The starting design was a 93-residue minibinder with three helices, modelled against a proteinase inhibitor I42 chagasin domain-containing protein from Betaproteobacteria. Nothing here was measured experimentally: both structures and binding effects are computational predictions.

Target sequence, possibly one domain of the protein: MSPSRALAVALTALAVAACSSNPAADPWNRAPIVRNTDASIEGRSETVKRGDTLAVHLESNPSTGYRWELTRLAGAAVAQIGIPDYQPETAAGVPRIGAPGHTTFRFRAMQPGTSSIELALRRPWETGVAPAKTVRFEISVP

Starting binder sequence: SIAALPDAIEDAAYALAVKYKNEVKKDRKNLSKKRKKLIKDFKKDLEQLIKKIIKAAKKLKLSKKQAEKVKNFVKNLIEELVEIFALNLDTLQ

Predicted complex (target, then binder):
Amino acid sequence: MSPSRALAVALTALAVAACSSNPAADPWNRAPIVRNTDASIEGRSETVKRGDTLAVHLESNPSTGYRWELTRLAGAAVAQIGIPDYQPETAAGVPRIGAPGHTTFRFRAMQPGTSSIELALRRPWETGVAPAKTVRFEISVP
Amino acid sequence: SIAALPDAIEDAAYALAVKYKNEVKKDRKNLSKKRKKLIKDFKKDLEQLIKKIIKAAKKLKLSKKQAEKVKNFVKNLIEELVEIFALNLDTLQ
């Protein structure tokens, strides 16, 4: 892989941006831009800028044996970041055993284009069994 | 200006990450054996790319405080993109 094309793009952008001014913002300490959504994203296409993150929060109850899985990530516009994390529901700081919490999937917009994503709620040991739930959506990166 | 430099660095870094992923997709033979080398090479190239961008911008005078912010921004960007690249290698089968 040659980085020279990436360097040429960066030098062109730097020359253009040298005329830019944005005095109110600290350009090195920008707030991370994370767009949060949930299962209501089903069937929709969300626009996410390169470098921003879409976080999908899905109700999850691992005591049932069910786990959310990333079963499809098509297209090259986004990449999954991290592994899915589970946050149990708490009351007064105490986990509520048997109550649902949330599993979060995060996707970083990497380049212009569209990616298609499927998340499926399954028991890992049940091969050949249809998922209990699916969430299918697109991410469009400008 | 100094205000545009983080966007320029980020744009170049993301472009490099995409190019590396595409090259790996073209030749996936022995990927498990090449994993450590691919990650190391990507990290090295990314560090060198960013160094060249900052060197090209050196006539933009940086205060000591700004230089620390640049260092932290670059460190976090490299770490994050290397982690994304490594995860994508694991999922390319």
């Amino acid at each position: 892989m040659s980085p020279s094309r990436a360097l040429a793009v960066a030098l062109t952008a730097l020359a253009v941006a040298a005329c830019s001014s944005n005095p109110a913002a600290d350009p090195w300490n920008r707030a991370p831009i994370v767009r949060n959504t949930d299962a209501s994203i089903e069937g929709r296409s969300e626009t996410v800028k390169r470098g921003d993150t879409l976080a999908v929060h899905l109700e999850s109850n691992p005591s049932t044996g069910y786990r959310w899985e990333l079963t499809r990530l098509a297209g090259a516009a986004v990449a999954q970041i991290g592994i899915p994390d589970y946050q149990p529901e708490t009351a007064a700081g105490v986990p509520r055993i048997g109550a649902p919490g949330h599993t979060t999937f995060r996707f970083r917009a990497m380049q212009p284009g569209t990616s298609s994503i499927e998340l499926a709620l399954r028991r890992p040991w049940e091969t050949g069994v249809a998922p209990a739930k699916t969430v299918r959506f697109e991410i469009s990166v400008p | 200006s100094i205000a545009a430099l983080p966007d320029a660095i980020e744009d170049a870094a993301y472009a490099l990450a995409v190019k590396y992923k595409n090259e790996v997709k073209k030749d996936r033979k022995n990927l498990s054996k090449k994993r450590k080398k691919l990650i190391k090479d990507f990290k090295k190239d990314l560090e060198q790319l960013i160094k060249k961008i900052i060197k090209a911008a050196k006539k933009l005078k940086l205060s000591k405080k700004q230089a620390e912010k640049v260092k932290n921004f670059v460190k976090n960007l490299i770490e994050e993109l290397v982690e994304i690249f490594a995860l994508n290698l694991d999922t390319l089968q």

The binder's first and third helices surrounded the target's loop residue Trp28 with Leu5, Pro6, Ile9, Lys69, Val70 and Phe73. On the first helix, Asp7 and Glu10 formed salt bridges with target Arg30, Asp11 paired with target Arg50, and Tyr14 hydrogen-bonded to target Arg108. The second helix rested against the target's N-terminal helix, while the far end of the third reached target Gly82, Arg108 and Met110.

## Candidate 1: positions 84 and 87

Versus the starting design, p.Ile84Gly/p.Leu87Tyr was predicted to bind far worse. On the binder's third helix, Ile84 had packed against target Ile81, Arg108 and Met110, and Leu87 against target Gly82. The candidate could not be placed reliably. Glycine removes a hydrophobic side chain and tends to destabilize helices, a plausible cause, though the tyrosine may have contributed.

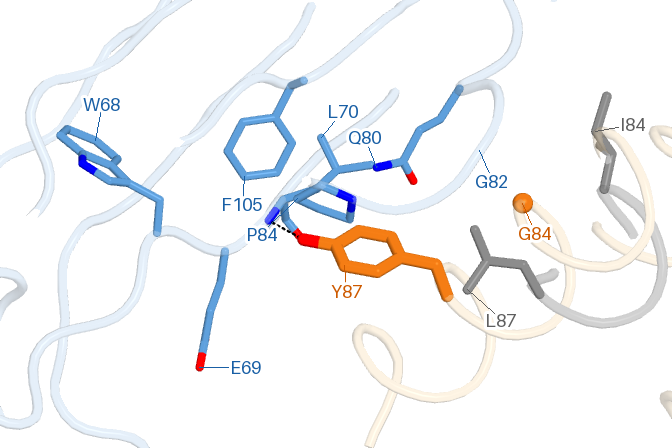
The p.Ile84Gly/p.Leu87Tyr edits, with old side chains in gray, new in orange, and target residues including Gln80, Gly82 and Pro84 in blue. Throughout, dashed lines are the polar contacts of just the one model drawn; the text follows the consensus of the predictions, so the two can differ.

## Candidate 2: positions 5 and 10

After p.Leu5Ile/p.Glu10Tyr, the binder was expected to bind much more loosely. Its first helix had used Leu5 to contact target Leu14 and Trp28, and Glu10 to pair with target Arg30. No trustworthy arrangement emerged for the candidate. Tyrosine cannot replace that negative charge, and isoleucine branches closer to the backbone than leucine, so either edit could have hurt.

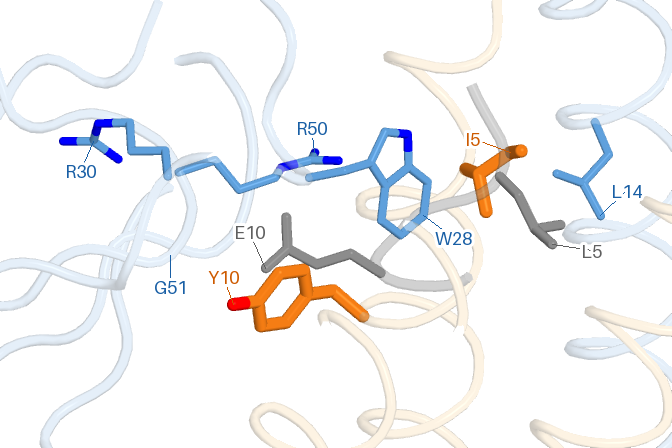
The p.Leu5Ile/p.Glu10Tyr edits beside target Leu14, Trp28, Arg30 and Arg50.

## Candidate 3: positions 70 and 87

On this prediction, p.Val70Ala/p.Leu87Phe would make binding stronger. Binder Ala70 still packed against target Trp28 despite its smaller size. Where binder Leu87 had met only target Gly82, Phe87 also reached Gln80 and Ile83. A flat ring may suit the exposed backbone around a glycine, and alanine favors helices more than valine does, so both could have helped. This candidate became the current lead, carrying both edits forward.

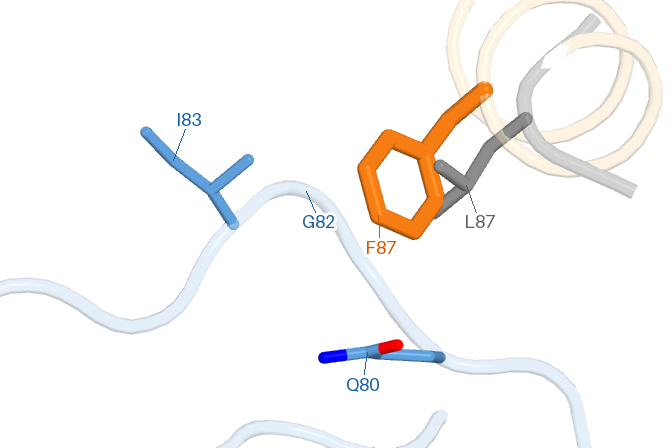
The p.Leu87Phe edit with target Gln80, Gly82 and Ile83.

## Candidate 4: positions 7 and 84

Against the current lead, p.Asp7Asn/p.Ile84Leu was computed to bind far worse. Binder Asp7 had formed a salt bridge with target Arg30, whereas neutral Asn7 only grazed Arg30 and Arg50. Binder position 84 shifted its packing from target Arg108 to Met110, and binder Val18 lost its contact with that methionine. Both edits roughly preserved size, suggesting that charge, branching or both mattered.

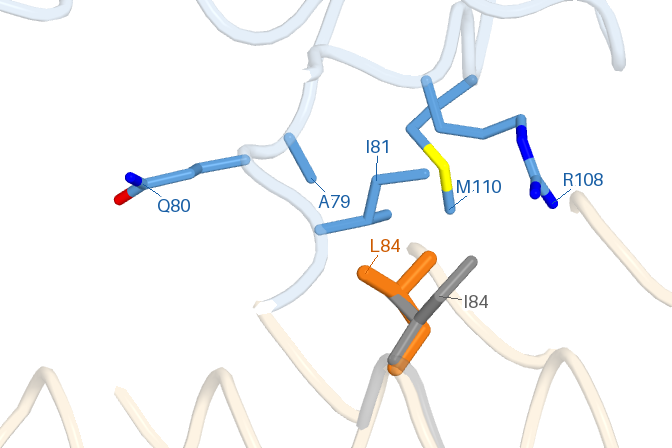
The p.Ile84Leu edit near target Ile81, Arg108 and Met110, with the old binder overlaid on the new pose.

## Candidate 5: positions 70 and 87

With p.Ala70Val/p.Phe87Glu, modelled binding became much looser. The restored binder Val70 still contacted target Trp28, but Glu87 merely brushed target Ile81 and Gly82, giving up the ring's broader packing. Binder Tyr14 also stopped packing against target Arg108, although Lys21 gained a contact with target Ala79. A carboxylate probably suited the uncharged patch poorly, but its effect was not separated from the valine's.

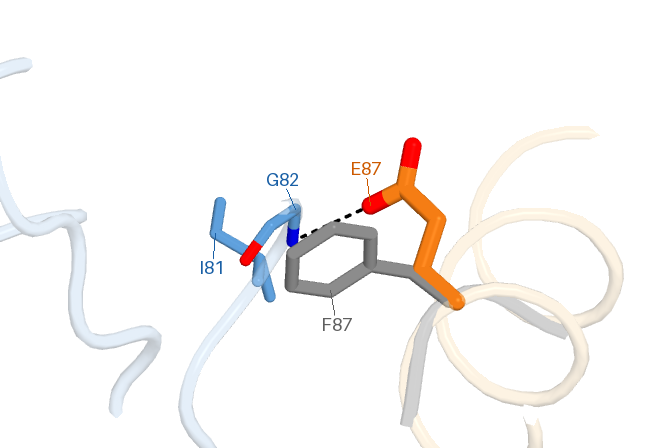
The p.Phe87Glu edit beside target Ile81 and Gly82, with the old binder superimposed on the new pose.

## Candidate 6: positions 66 and 87

The prediction was that p.Gln66Val/p.Phe87Trp would make binding much weaker. Binder Val66 packed against target Trp28, which Gln66 had hardly reached. Binder Trp87 met target Ile81 and Gly82, leaving Gln80 and Ile83. Meanwhile, binder Tyr14 lost its hydrogen bond and packing with target Arg108, and Val18 lost target Met110. The larger ring may have shifted the binder enough to disturb its first helix.

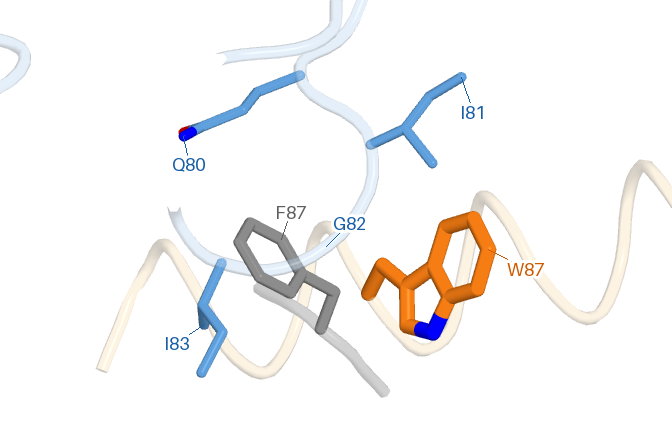
The p.Phe87Trp edit with target Gln80, Ile81, Gly82 and Ile83.

## Candidate 7: positions 7 and 81

Compared with the current lead, p.Asp7Lys/p.Leu81Met was predicted to bind far worse. Binder Lys7 replaced the salt bridge to target Arg30 with a positive charge near target Arg50. Binder Glu10 lost its own bridge to that arginine, and Val18 came away from target Met110. Binder position 81 only skimmed Met110 with either side chain, making the charge reversal the likelier cause.

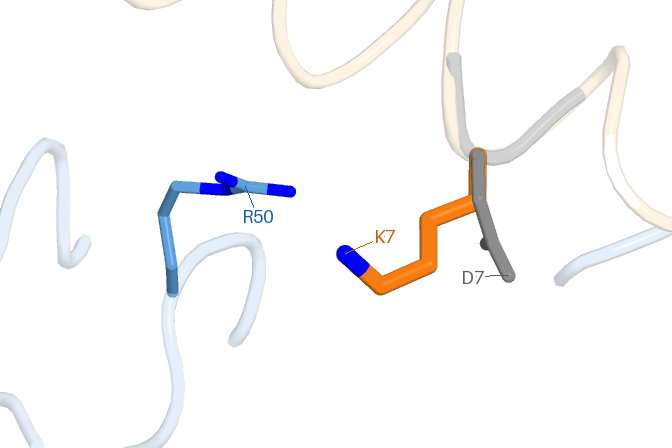
The p.Asp7Lys edit near target Arg50, with the old binder overlaid on the new pose.

## Candidate 8: positions 80 and 88

After p.Glu80Asp/p.Asn88Gln, the binder was expected to bind more tightly. On its third helix, the shorter Asp80 kept the salt bridge to target Arg108 without Glu80's additional packing. Binder Asn88 had lightly touched target Ala79 and Gln80, and its glutamine replacement just brushed Ala79. These contacts did not explain the gain. Both edits joined Ala70 and Phe87 in what was now the current lead.

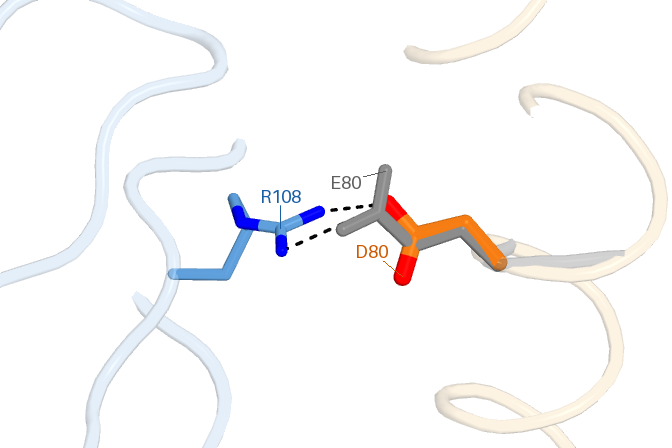
The p.Glu80Asp edit and target Arg108, with the old binder superimposed on the new pose.

## Candidate 9: positions 11 and 73

As computed, p.Asp11Asn/p.Phe73Tyr would make binding far weaker. Binder Asp11 had paired with target Arg50, while Phe73 had lain against target Trp28 and Arg30. The candidate's position on the target was uncertain. Losing the charge could have been costly, as could crowding a polar hydroxyl into the packing around the tryptophan.

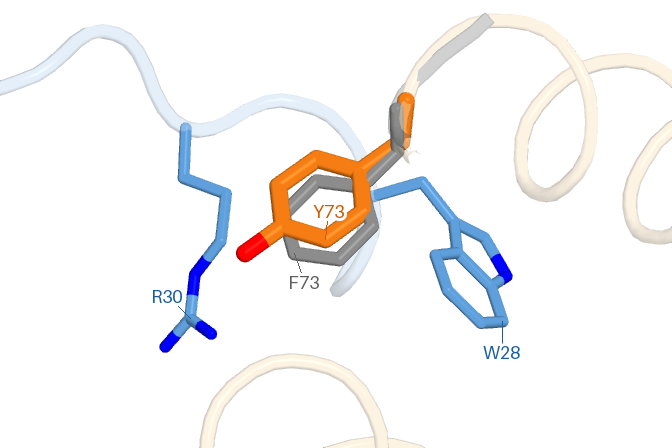
The p.Phe73Tyr edit near target Trp28 and Arg30, with the candidate overlaid on the earlier design's pose.

## Candidate 10: positions 3 and 81

Versus the current lead, p.Ala3Val/p.Leu81Ile was modelled as binding far worse. Binder Ala3 had scarcely met target Pro27, whereas Val3 packed against target Ser21. Binder position 81 lost its faint contact with target Met110. Elsewhere, binder Ile84 and Gln88 gained packing with target Ile81 and Ala79, respectively. The contacts did not account for the drop, though both new residues are beta-branched and may have strained their helices.

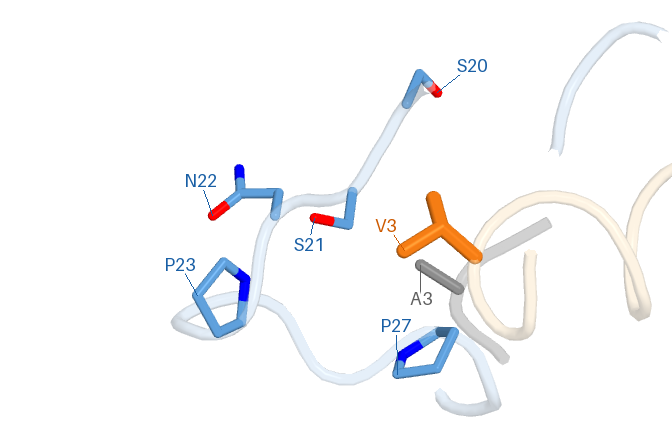
The p.Ala3Val edit alongside target Ser21, Pro23 and Pro27.

## Candidate 11: positions 2 and 19

Following p.Ile2Phe/p.Lys19Trp, the binder was expected to bind about as before. Its Ile2 had only grazed target Pro27 and Trp28, while Phe2 gained packing and a backbone hydrogen bond with Trp28. Binder position 19 moved from target Met1 to Pro3, and binder Phe73 lost its contact with target Arg30. Gains and losses may have cancelled, and neither edit was kept.

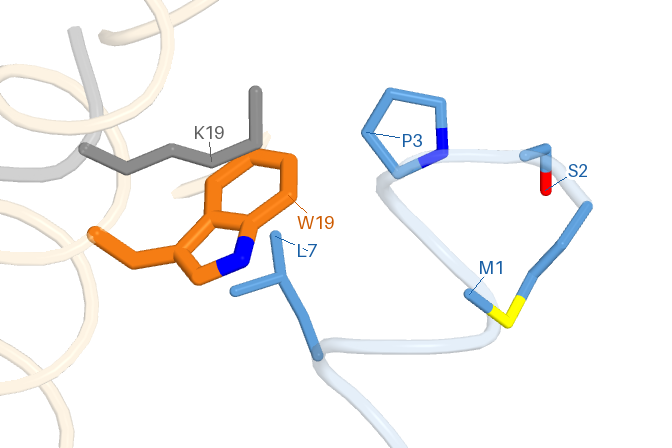
The p.Lys19Trp edit with target Met1, Ser2, Pro3 and Leu7.

## Candidate 12: positions 8 and 53

On this prediction, p.Ala8Tyr/p.Ile53Glu would weaken binding greatly. Both binder positions faced the target's hydrophobic N-terminal helix: Ala8 had lightly touched its Ala10 and Leu14, and Ile53 had packed against its Ala10. No dependable binding pose was found. Tyrosine may have been too bulky there, while glutamate brought a charge to a nonpolar surface.

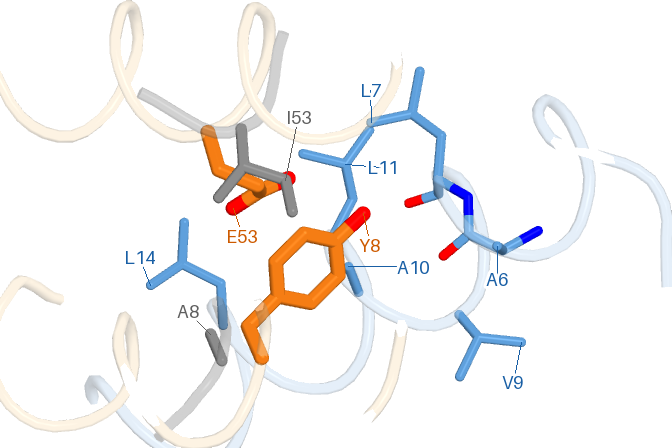
The p.Ala8Tyr/p.Ile53Glu edits near target Leu7, Ala10, Leu11 and Leu14, with the candidate placed on the earlier design's pose.

## Candidate 13: positions 2 and 56

Relative to the current lead, p.Ile2Met/p.Ala56Leu was predicted to bind about equally well. Binder Met2 stayed at the margin, just brushing target Pro27. On the second helix, Leu56 packed against target Leu7 and Leu11, where Ala56 had hardly reached Leu11. The added hydrophobic contact brought no evident benefit in this pairing, and the current lead stayed unchanged.

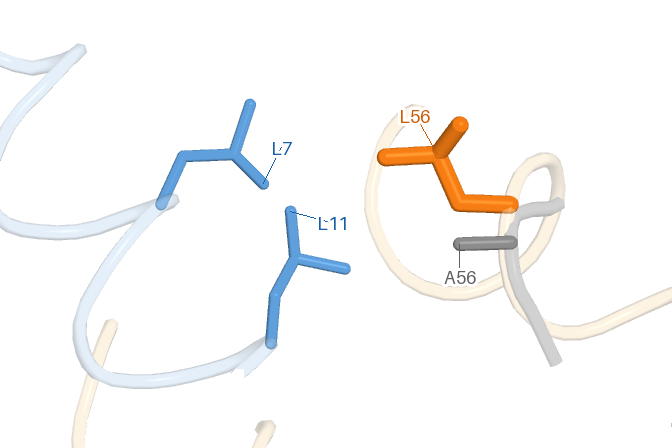
The p.Ala56Leu edit beside target Leu7 and Leu11.

## Candidate 14: positions 45 and 70

After p.Asp45Val/p.Ala70Val, computed binding was much looser. Binder Asp45 had made only glancing contact with target Pro3, and Ala70 had sat against target Trp28. The candidate had no reliable placement, leaving the cause unclear. Val70 had fitted against the tryptophan in earlier designs, so a simple clash seemed unlikely, though adding valines to two helices might have destabilized the binder.

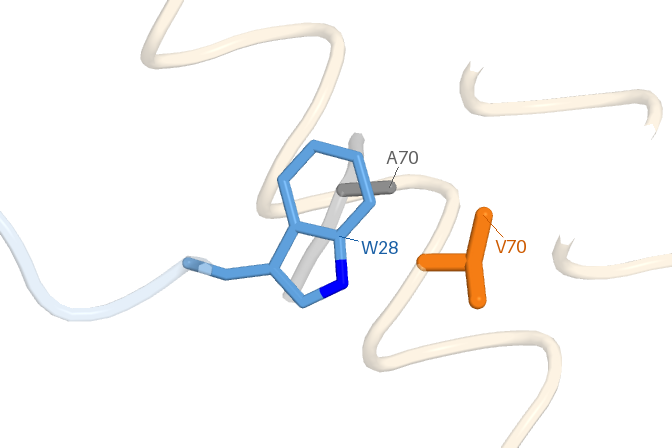
The p.Ala70Val edit next to target Trp28, with the candidate overlaid on the earlier design's pose.

## Candidate 15: positions 2 and 84

As modelled, p.Ile2Met/p.Ile84Gln would make binding far weaker. Binder Ile2 had been peripheral, whereas Ile84 had packed against target Arg108 and Met110. The new complex was too uncertain to read contacts from. Since Met2 had been tolerated in candidate 13, the likelier problem was a polar glutamine replacing hydrophobic packing.

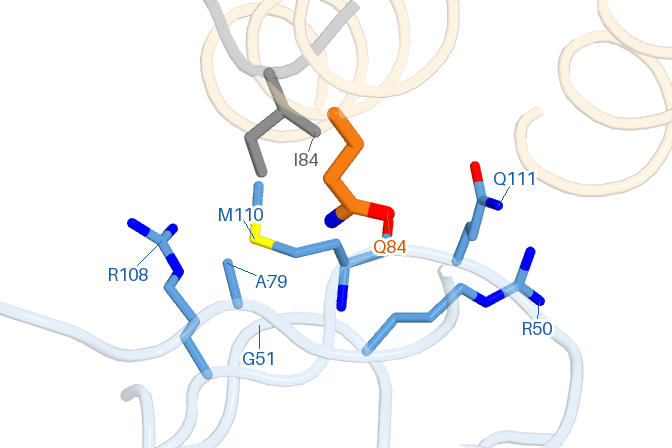
The p.Ile84Gln edit with target residues including Ala79, Arg108 and Met110.

## Candidate 16: positions 69 and 87

Against the current lead, p.Lys69Val/p.Phe87Trp was predicted to bind far worse. Binder Lys69 had formed a salt bridge with target Asp26 and lain against Trp28, while binder Phe87 had covered target Gly82 and its neighbors. No convincing pose emerged. Valine lacks lysine's reach and charge, and tryptophan may again have been too large, but neither was tested alone.

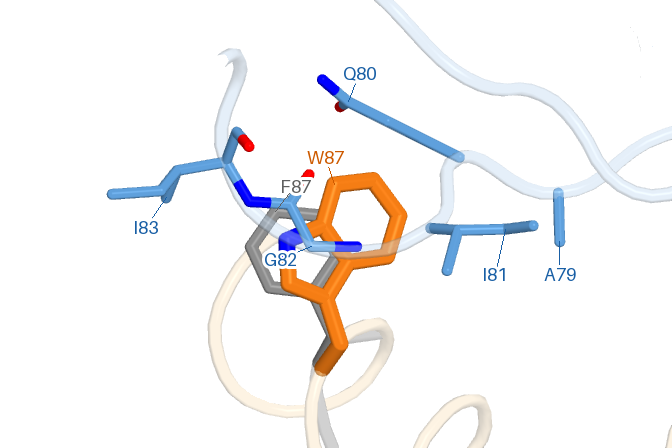
The p.Phe87Trp edit near target Gln80, Gly82 and Ile83, with the candidate superimposed on the earlier design's pose.

## The design and its interface

Candidate 8 was the best overall. Carrying p.Val70Ala/p.Glu80Asp/p.Leu87Phe/p.Asn88Gln, it was predicted to bind far better than the start, with a confidently modelled interface.

Final binder sequence: SIAALPDAIEDAAYALAVKYKNEVKKDRKNLSKKRKKLIKDFKKDLEQLIKKIIKAAKKLKLSKKQAEKAKNFVKNLIEDLVEIFAFQLDTLQ

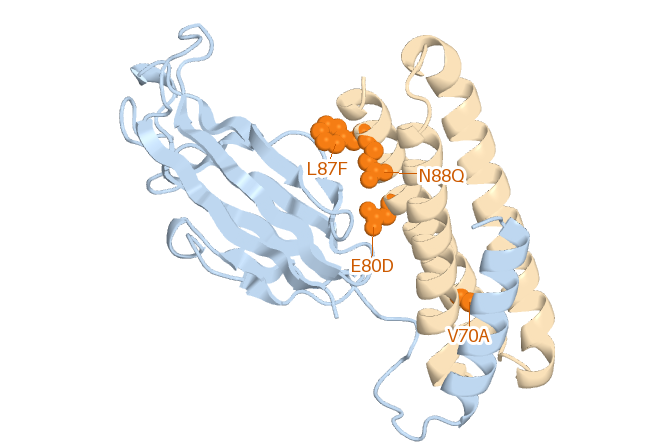
The whole final complex, with the target in pale blue, the binder in pale orange, and side chains that differ from the start as orange spheres.

Because edits came in pairs, preferences at individual positions remain inferences. The predictions favored acidic binder residues facing the target's arginines: Asp7, Glu10 and Asp11 toward Arg30 and Arg50, and Asp80 toward Arg108. Binder Lys69 supplied the complementary charge for target Asp26.

They also favored closely fitted nonpolar packing. Binder Leu5, Pro6, Ile9, Phe73 and a small Ala70 surrounded target Trp28, while binder Ala12, Leu49 and Ile53 met the target's N-terminal helix. Binder Tyr14, Val18 and Ile84 covered the area around target Met110, with the tyrosine hydrogen-bonding to target Arg108. Beside target Gly82, phenylalanine was the preferred residue at binder position 87.

The predictions argued against neutralizing or reversing the binder's interface charges, putting polar side chains at its positions 53 or 84, and replacing Phe87 with a charged residue or a larger ring. Extra contacts at the edges offered no clear gain, so the modelled results favored preserving the salt bridges and central packing first.